# A nanobody against a Mesorhizobium fucosyltransferase domain

Target, a fucosyltransferase C-terminal domain-containing protein from unclassified Mesorhizobium: MPDWHIVFNSASLFGLPVDIEASPNRTIFAIGEPPTKAHRAFHEGQGKNTIVLTSDAELAARQNAGRRFVLAPPITRSWSVNKTYDQLLVSEVVDKPLRLSWITSNIALLKGHRYRLAFLERLREELDFDLFGRGFRLIGDKWNALAPYRYSIAFENTRADYYFTEKLMDCFVAETMPIYYGSPAITRFFPSDSMVLIDPEDKNVIQKIQEIINSDLWKERRGAIREAKRLVLEKYNTFAYLAGFIESVQDKPLPPEIIHIDSPEVDFGIDE

Starting nanobody: EVQLVESGGGLVQAGGSLRLSCVASGIIIRTHIIAWYRQPPGNERDWVATIRDDSLRYADSVKGRFTVSRDNAKNTLYLQMNSLEPEDTATYYCWDFTTIIWGQGTLVTVSS

The site is mostly loops, including the target's Val94, Asp95, Pro97, Leu98, Arg137 and Ala147 to Tyr149. Asp130 and Phe132 lie in strands, and Trp143 and Asn144 are helical. The nanobody meets it with all three CDRs and several framework residues.

Numbering is sequential along each chain, not by an antibody scheme. The parent is the best design so far. All structures and binding changes here are computed predictions, not measurements.

## Round 1: F97N

After F97N, the binder is predicted to hold the target far more loosely than the parent does. Its Phe97, in CDR3, rests against the target's Pro97, Ala147 and Pro148 and makes a backbone hydrogen bond to Trp143. The variant cannot be placed reliably; a small polar amide probably suits this nonpolar patch poorly.

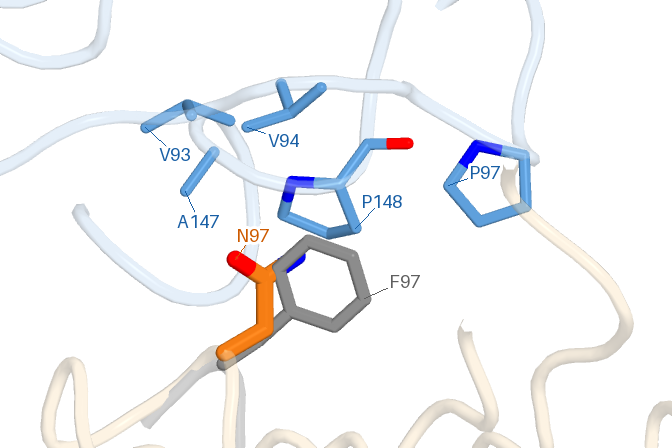
F97N beside target Pro97, Ala147 and Pro148, with the old side chain gray, the new one orange and target residues blue. Here and below, any dashes link polar atoms that lie close in one sampled model; the text goes by what most predictions agree on, which may be fewer bonds.

## Round 2: F97L

The F97L mutant is expected to bind far less avidly than the parent. Leucine keeps the hydrophobicity but lacks the flat ring that meets the target's prolines. No dependable binding arrangement emerges, so new contacts cannot be assigned.

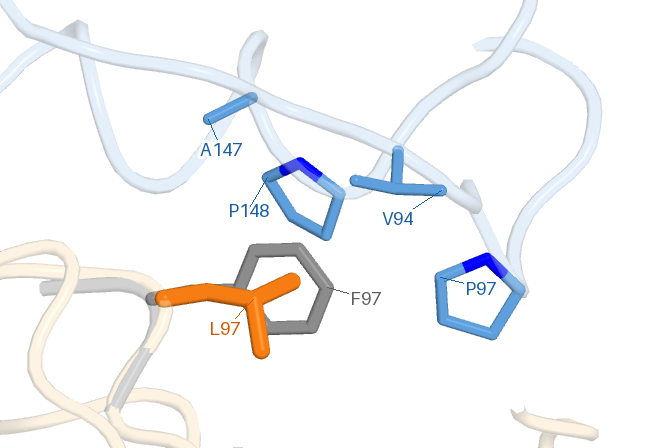
F97L with target Val94, Pro97, Ala147 and Pro148.

## Round 3: F97R

F97R seems, in the prediction, to diminish affinity sharply. The binder's position is again uncertain. A long, charged side chain is plausibly a poor replacement for a ring on a nonpolar surface.

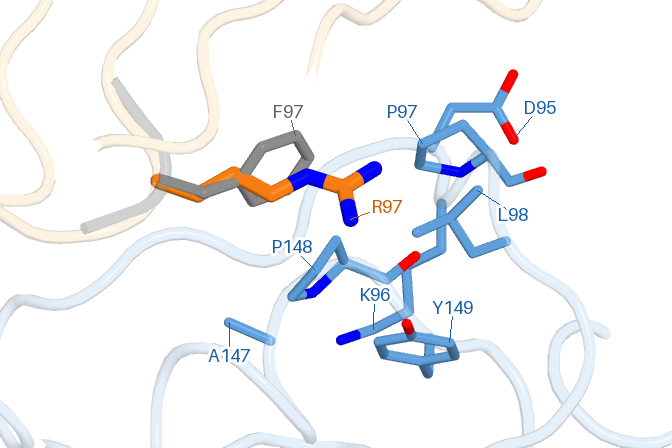
F97R, laid onto the parent's pose, near target Asp95, Pro97, Ala147 and Pro148.

## Round 4: F97I

After F97I, the modelled grip is looser than the parent's. Isoleucine keeps the backbone bond to target Trp143 and touches Pro148, but no longer reaches Pro97 or Ala147, suggesting incomplete coverage of the patch. Binder Thr98 also loses its hydrogen bond to target Asn144. The starting design remains the parent.

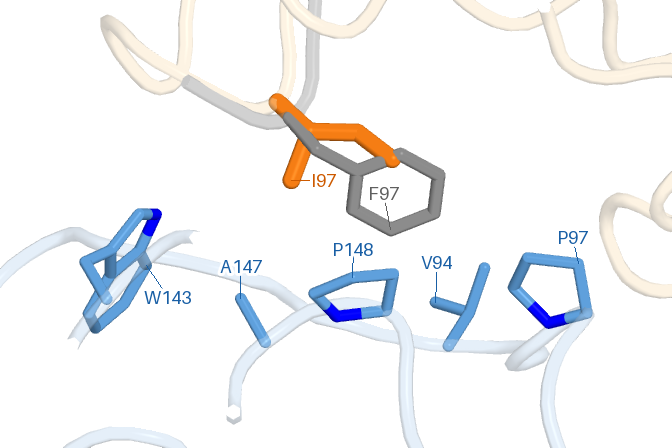
F97I with target Pro97, Trp143, Ala147 and Pro148.

## Round 5: D53W

The D53W mutant is predicted to bind more avidly than the parent. This CDR2 position trades a salt bridge with target Arg137 for contact with Phe132, while binder Arg52 loses a hydrogen bond to the backbone of target Asn144. Covering an aromatic surface apparently outweighs both polar interactions. D53W is carried forward.

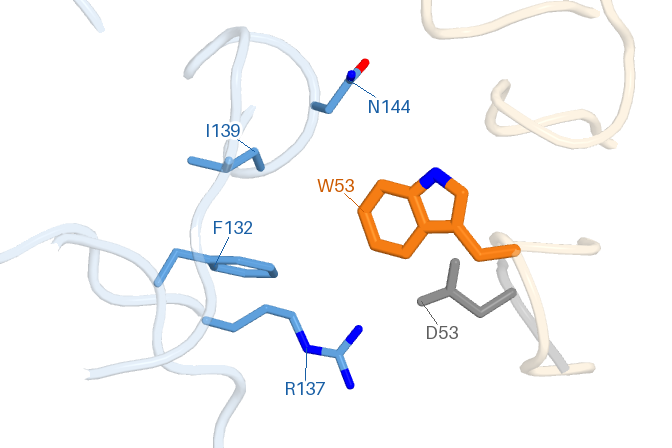
D53W with target Phe132, Arg137, Ile139 and Asn144.

## Round 6: T98S

T98S appears to diminish predicted affinity. Binder Thr98, in CDR3, both touches and hydrogen-bonds to target Asn144; serine, a methyl group smaller, does neither and keeps only the backbone bond to target Lys83. Other contacts shift: binder Ile33 moves from target Asn144 to Leu98, and binder Arg52 loses its bond to target Tyr149. A new salt bridge from binder Arg45 to target Glu92 evidently does not compensate. Threonine stays.

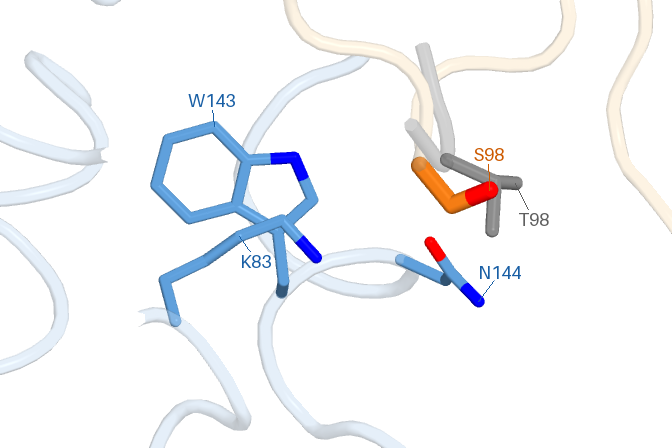
T98S with target Lys83, Trp143 and Asn144.

## Round 7: R52I

After R52I, the binder is expected to hold on more tightly than the parent. In CDR2, Arg52 touches target Leu98, forms a salt bridge with Asp130 and hydrogen-bonds to Tyr149. Isoleucine gives up the polar links and nestles against Leu98 and Pro148.

Binder Trp53 also gains contact with target Ile139 and Asn144, and binder Trp47 adds a backbone hydrogen bond to target Asp95. A compact hydrophobe may let the loop sit more snugly. The parent now carries R52I+D53W.

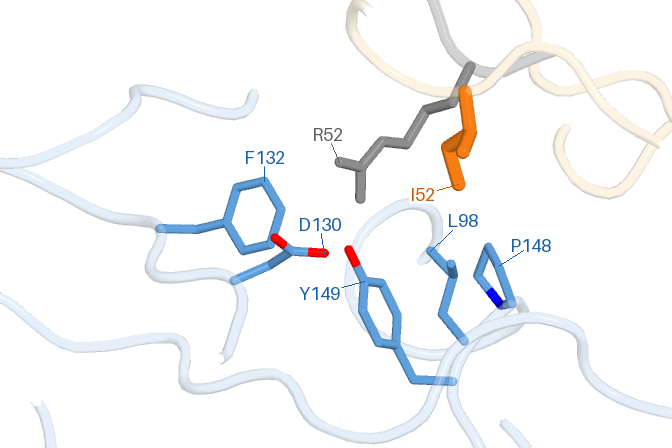
R52I with target Leu98, Asp130, Pro148 and Tyr149.

## Round 8: F97L

On this parent, the F97L mutant is predicted to bind less avidly. Leucine now has a defined position, keeping the bond to target Trp143 and contact with Pro148 but missing Pro97 and Ala147, as isoleucine did. Binder Ile33 loses touch with target Pro148, and binder Trp47 loses its bond to target Asp95. The substitution is dropped.

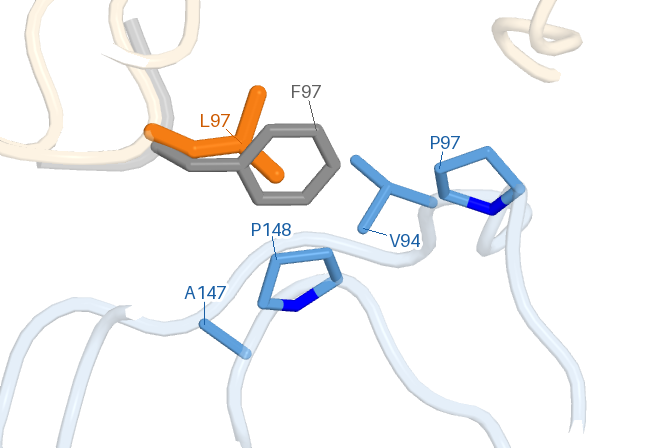
F97L in the R52I+D53W background, with target Val94, Pro97, Ala147 and Pro148.

## Round 9: T50K

T50K seems to cut predicted affinity severely. Binder Thr50, in CDR2, touches target Pro97 in the starting design but has no persistent contact in this parent. The lysine variant yields no trustworthy placement, so contacts cannot explain the loss. There may be too little room for a long, charged side chain. Threonine is retained.

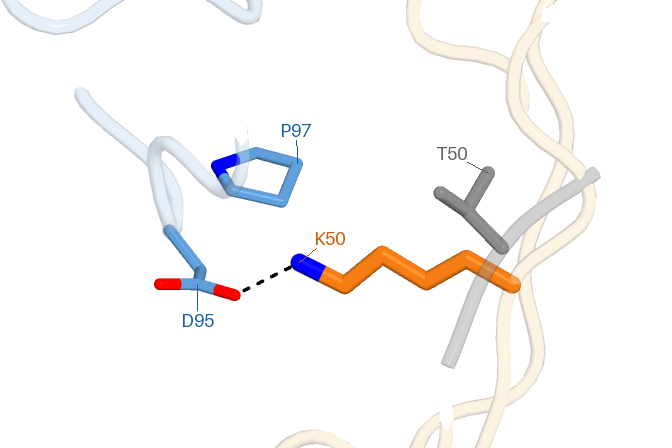
T50K near target Asp95 and Pro97.

## Round 10: T98I

After T98I, the modelled hold is about as tight as the parent's. Isoleucine keeps the backbone bond to target Lys83 and replaces the hydrogen bond to Asn144 with packing against it. Binder Ile33 and Trp53 lose contact with target Pro148 and Ile139, respectively. Alongside T98S, this suggests that a branched side chain reaching Asn144 matters more than a hydroxyl. The parent is unchanged.

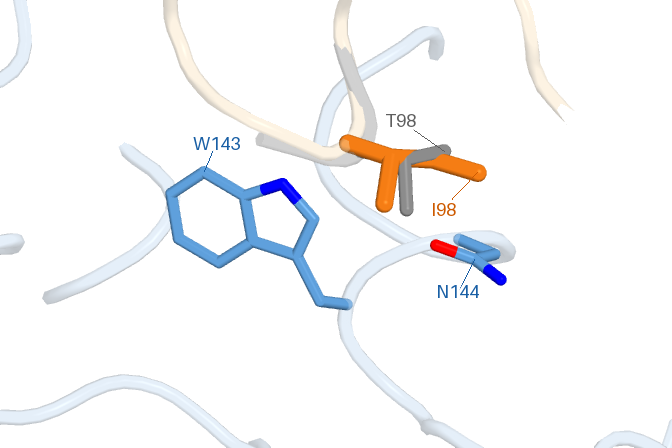
T98I with target Trp143 and Asn144.

## Round 11: F97V

The F97V mutant is expected to bind less avidly than the parent. Valine, probably too short, touches none of the target's Pro97, Ala147 and Pro148, leaving only the backbone bond to Trp143. Binder Ile33 also parts from target Pro148. Phenylalanine stays.

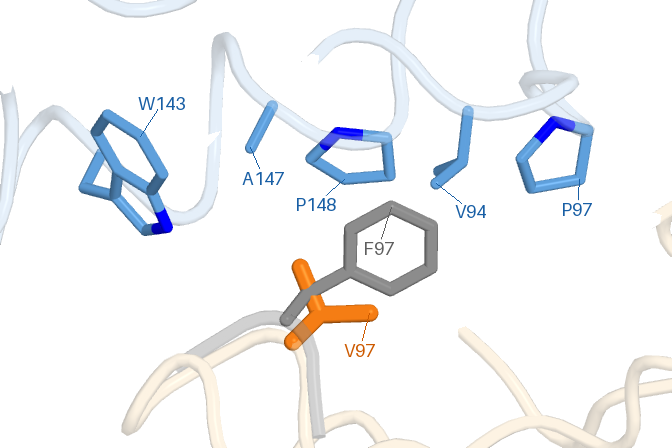
F97V with target Pro97, Trp143, Ala147 and Pro148.

## Round 12: F97Y

F97Y appears to lower computed affinity. Tyrosine preserves the contacts of phenylalanine, so these do not explain the result. Elsewhere, binder Trp47 loses its bond to target Asp95, although binder Asp46 also moves away from that like charge. The added hydroxyl may be awkward to accommodate, which would make a plain, nonpolar ring the best fit. The substitution is not kept.

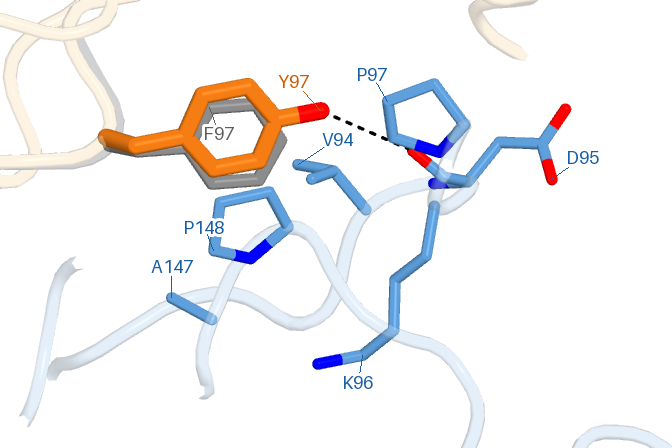
F97Y with target Asp95, Pro97, Ala147 and Pro148.

## Round 13: W53F

After W53F, the binder is predicted to hold on about as tightly as the parent. Phenylalanine keeps contact with target Phe132 and Ile139 and adds Arg137, while giving up Asn144 and tryptophan's hydrogen bond to Tyr149. That bond therefore looks dispensable. With no clear gain, tryptophan remains.

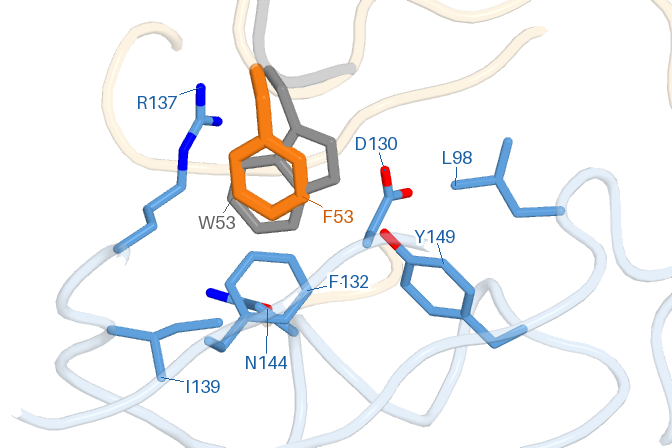
W53F with target Phe132, Arg137, Ile139, Asn144 and Tyr149.

## Round 14: W95G

The W95G mutant should, by prediction, bind less avidly than the parent. Binder Trp95, in CDR3, lies against target Val94, whereas glycine makes no lasting contact. Lost hydrophobic cover is a likely cause, and a more flexible backbone may contribute. The substitution is dropped.

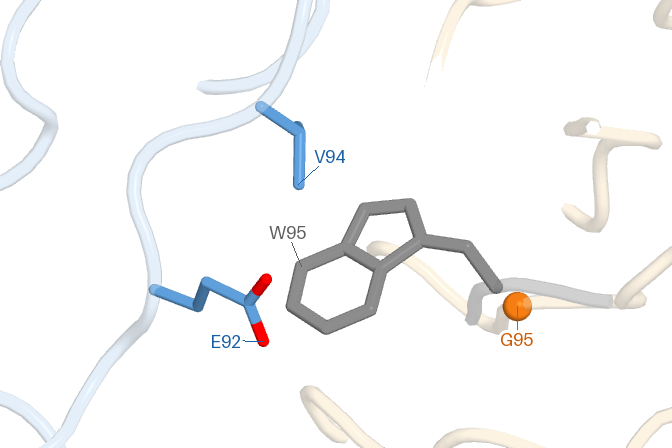
W95G with target Glu92 and Val94.

## Round 15: W53L

W53L seems to enhance predicted affinity. Leucine lies against target Phe132 and Arg137, relinquishing Ile139, Asn144 and the bond to Tyr149. Binder Ile52 shifts from target Pro148 to Tyr149, binder Arg57 gains a salt bridge with target Asp130, and binder Trp95 reaches target Glu92. Binder Ile33 loses target Pro148, and binder Trp47 its bond to target Asp95.

Tryptophan, phenylalanine and leucine all cover target Phe132, and the smallest may leave its neighbors more room to settle. W53L is kept.

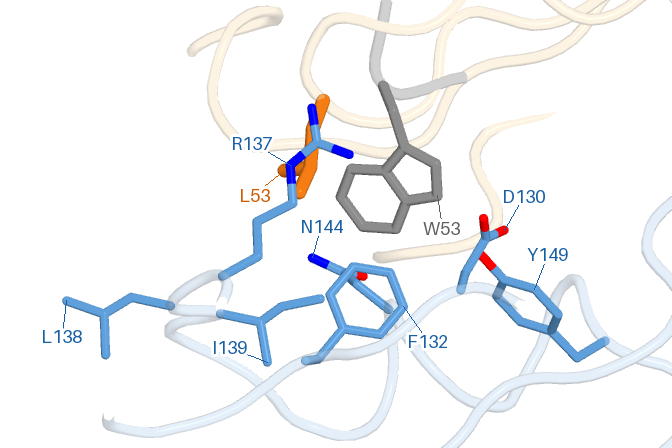
W53L with target Asp130, Phe132, Arg137 and Tyr149.

## The resulting design: R52I+D53L

The best design overall differs from the start by R52I+D53L. It is predicted to bind far better, with a confidently modelled interface.

Final sequence: EVQLVESGGGLVQAGGSLRLSCVASGIIIRTHIIAWYRQPPGNERDWVATIILDSLRYADSVKGRFTVSRDNAKNTLYLQMNSLEPEDTATYYCWDFTTIIWGQGTLVTVSS

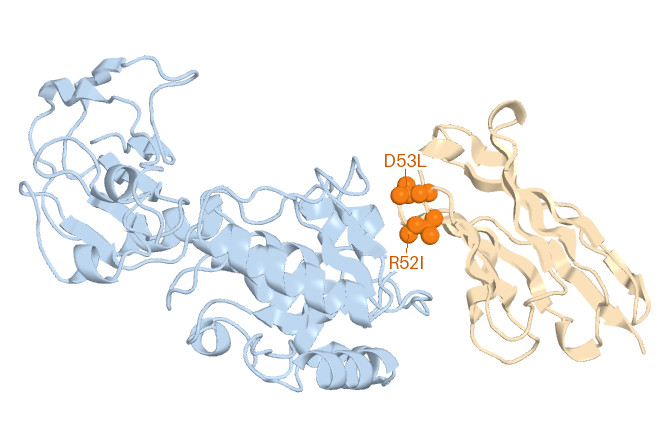
The final complex, with the target pale blue, the binder pale orange and the R52I+D53L side chains as orange spheres.

## What this target wants

The predictions favor phenylalanine at binder position 97, spanning the target's Pro97, Ala147 and Pro148; every replacement tried fares worse, even tyrosine. In CDR2 they favor compact hydrophobes over the original charged residues: isoleucine at 52 against target Leu98 and Tyr149, and leucine at 53 against target Phe132 and Arg137. They also favor tryptophan at binder position 95 over target Val94, and threonine or isoleucine at 98 beside target Asn144.

Binder Tyr37, Trp47, Arg57, Ile100 and Trp102 supply further contacts, though none is tested by substitution. The predictions argue against lysine at binder position 50, glycine at 95, serine at 98, and any polar, charged or aliphatic replacement for the ring at 97.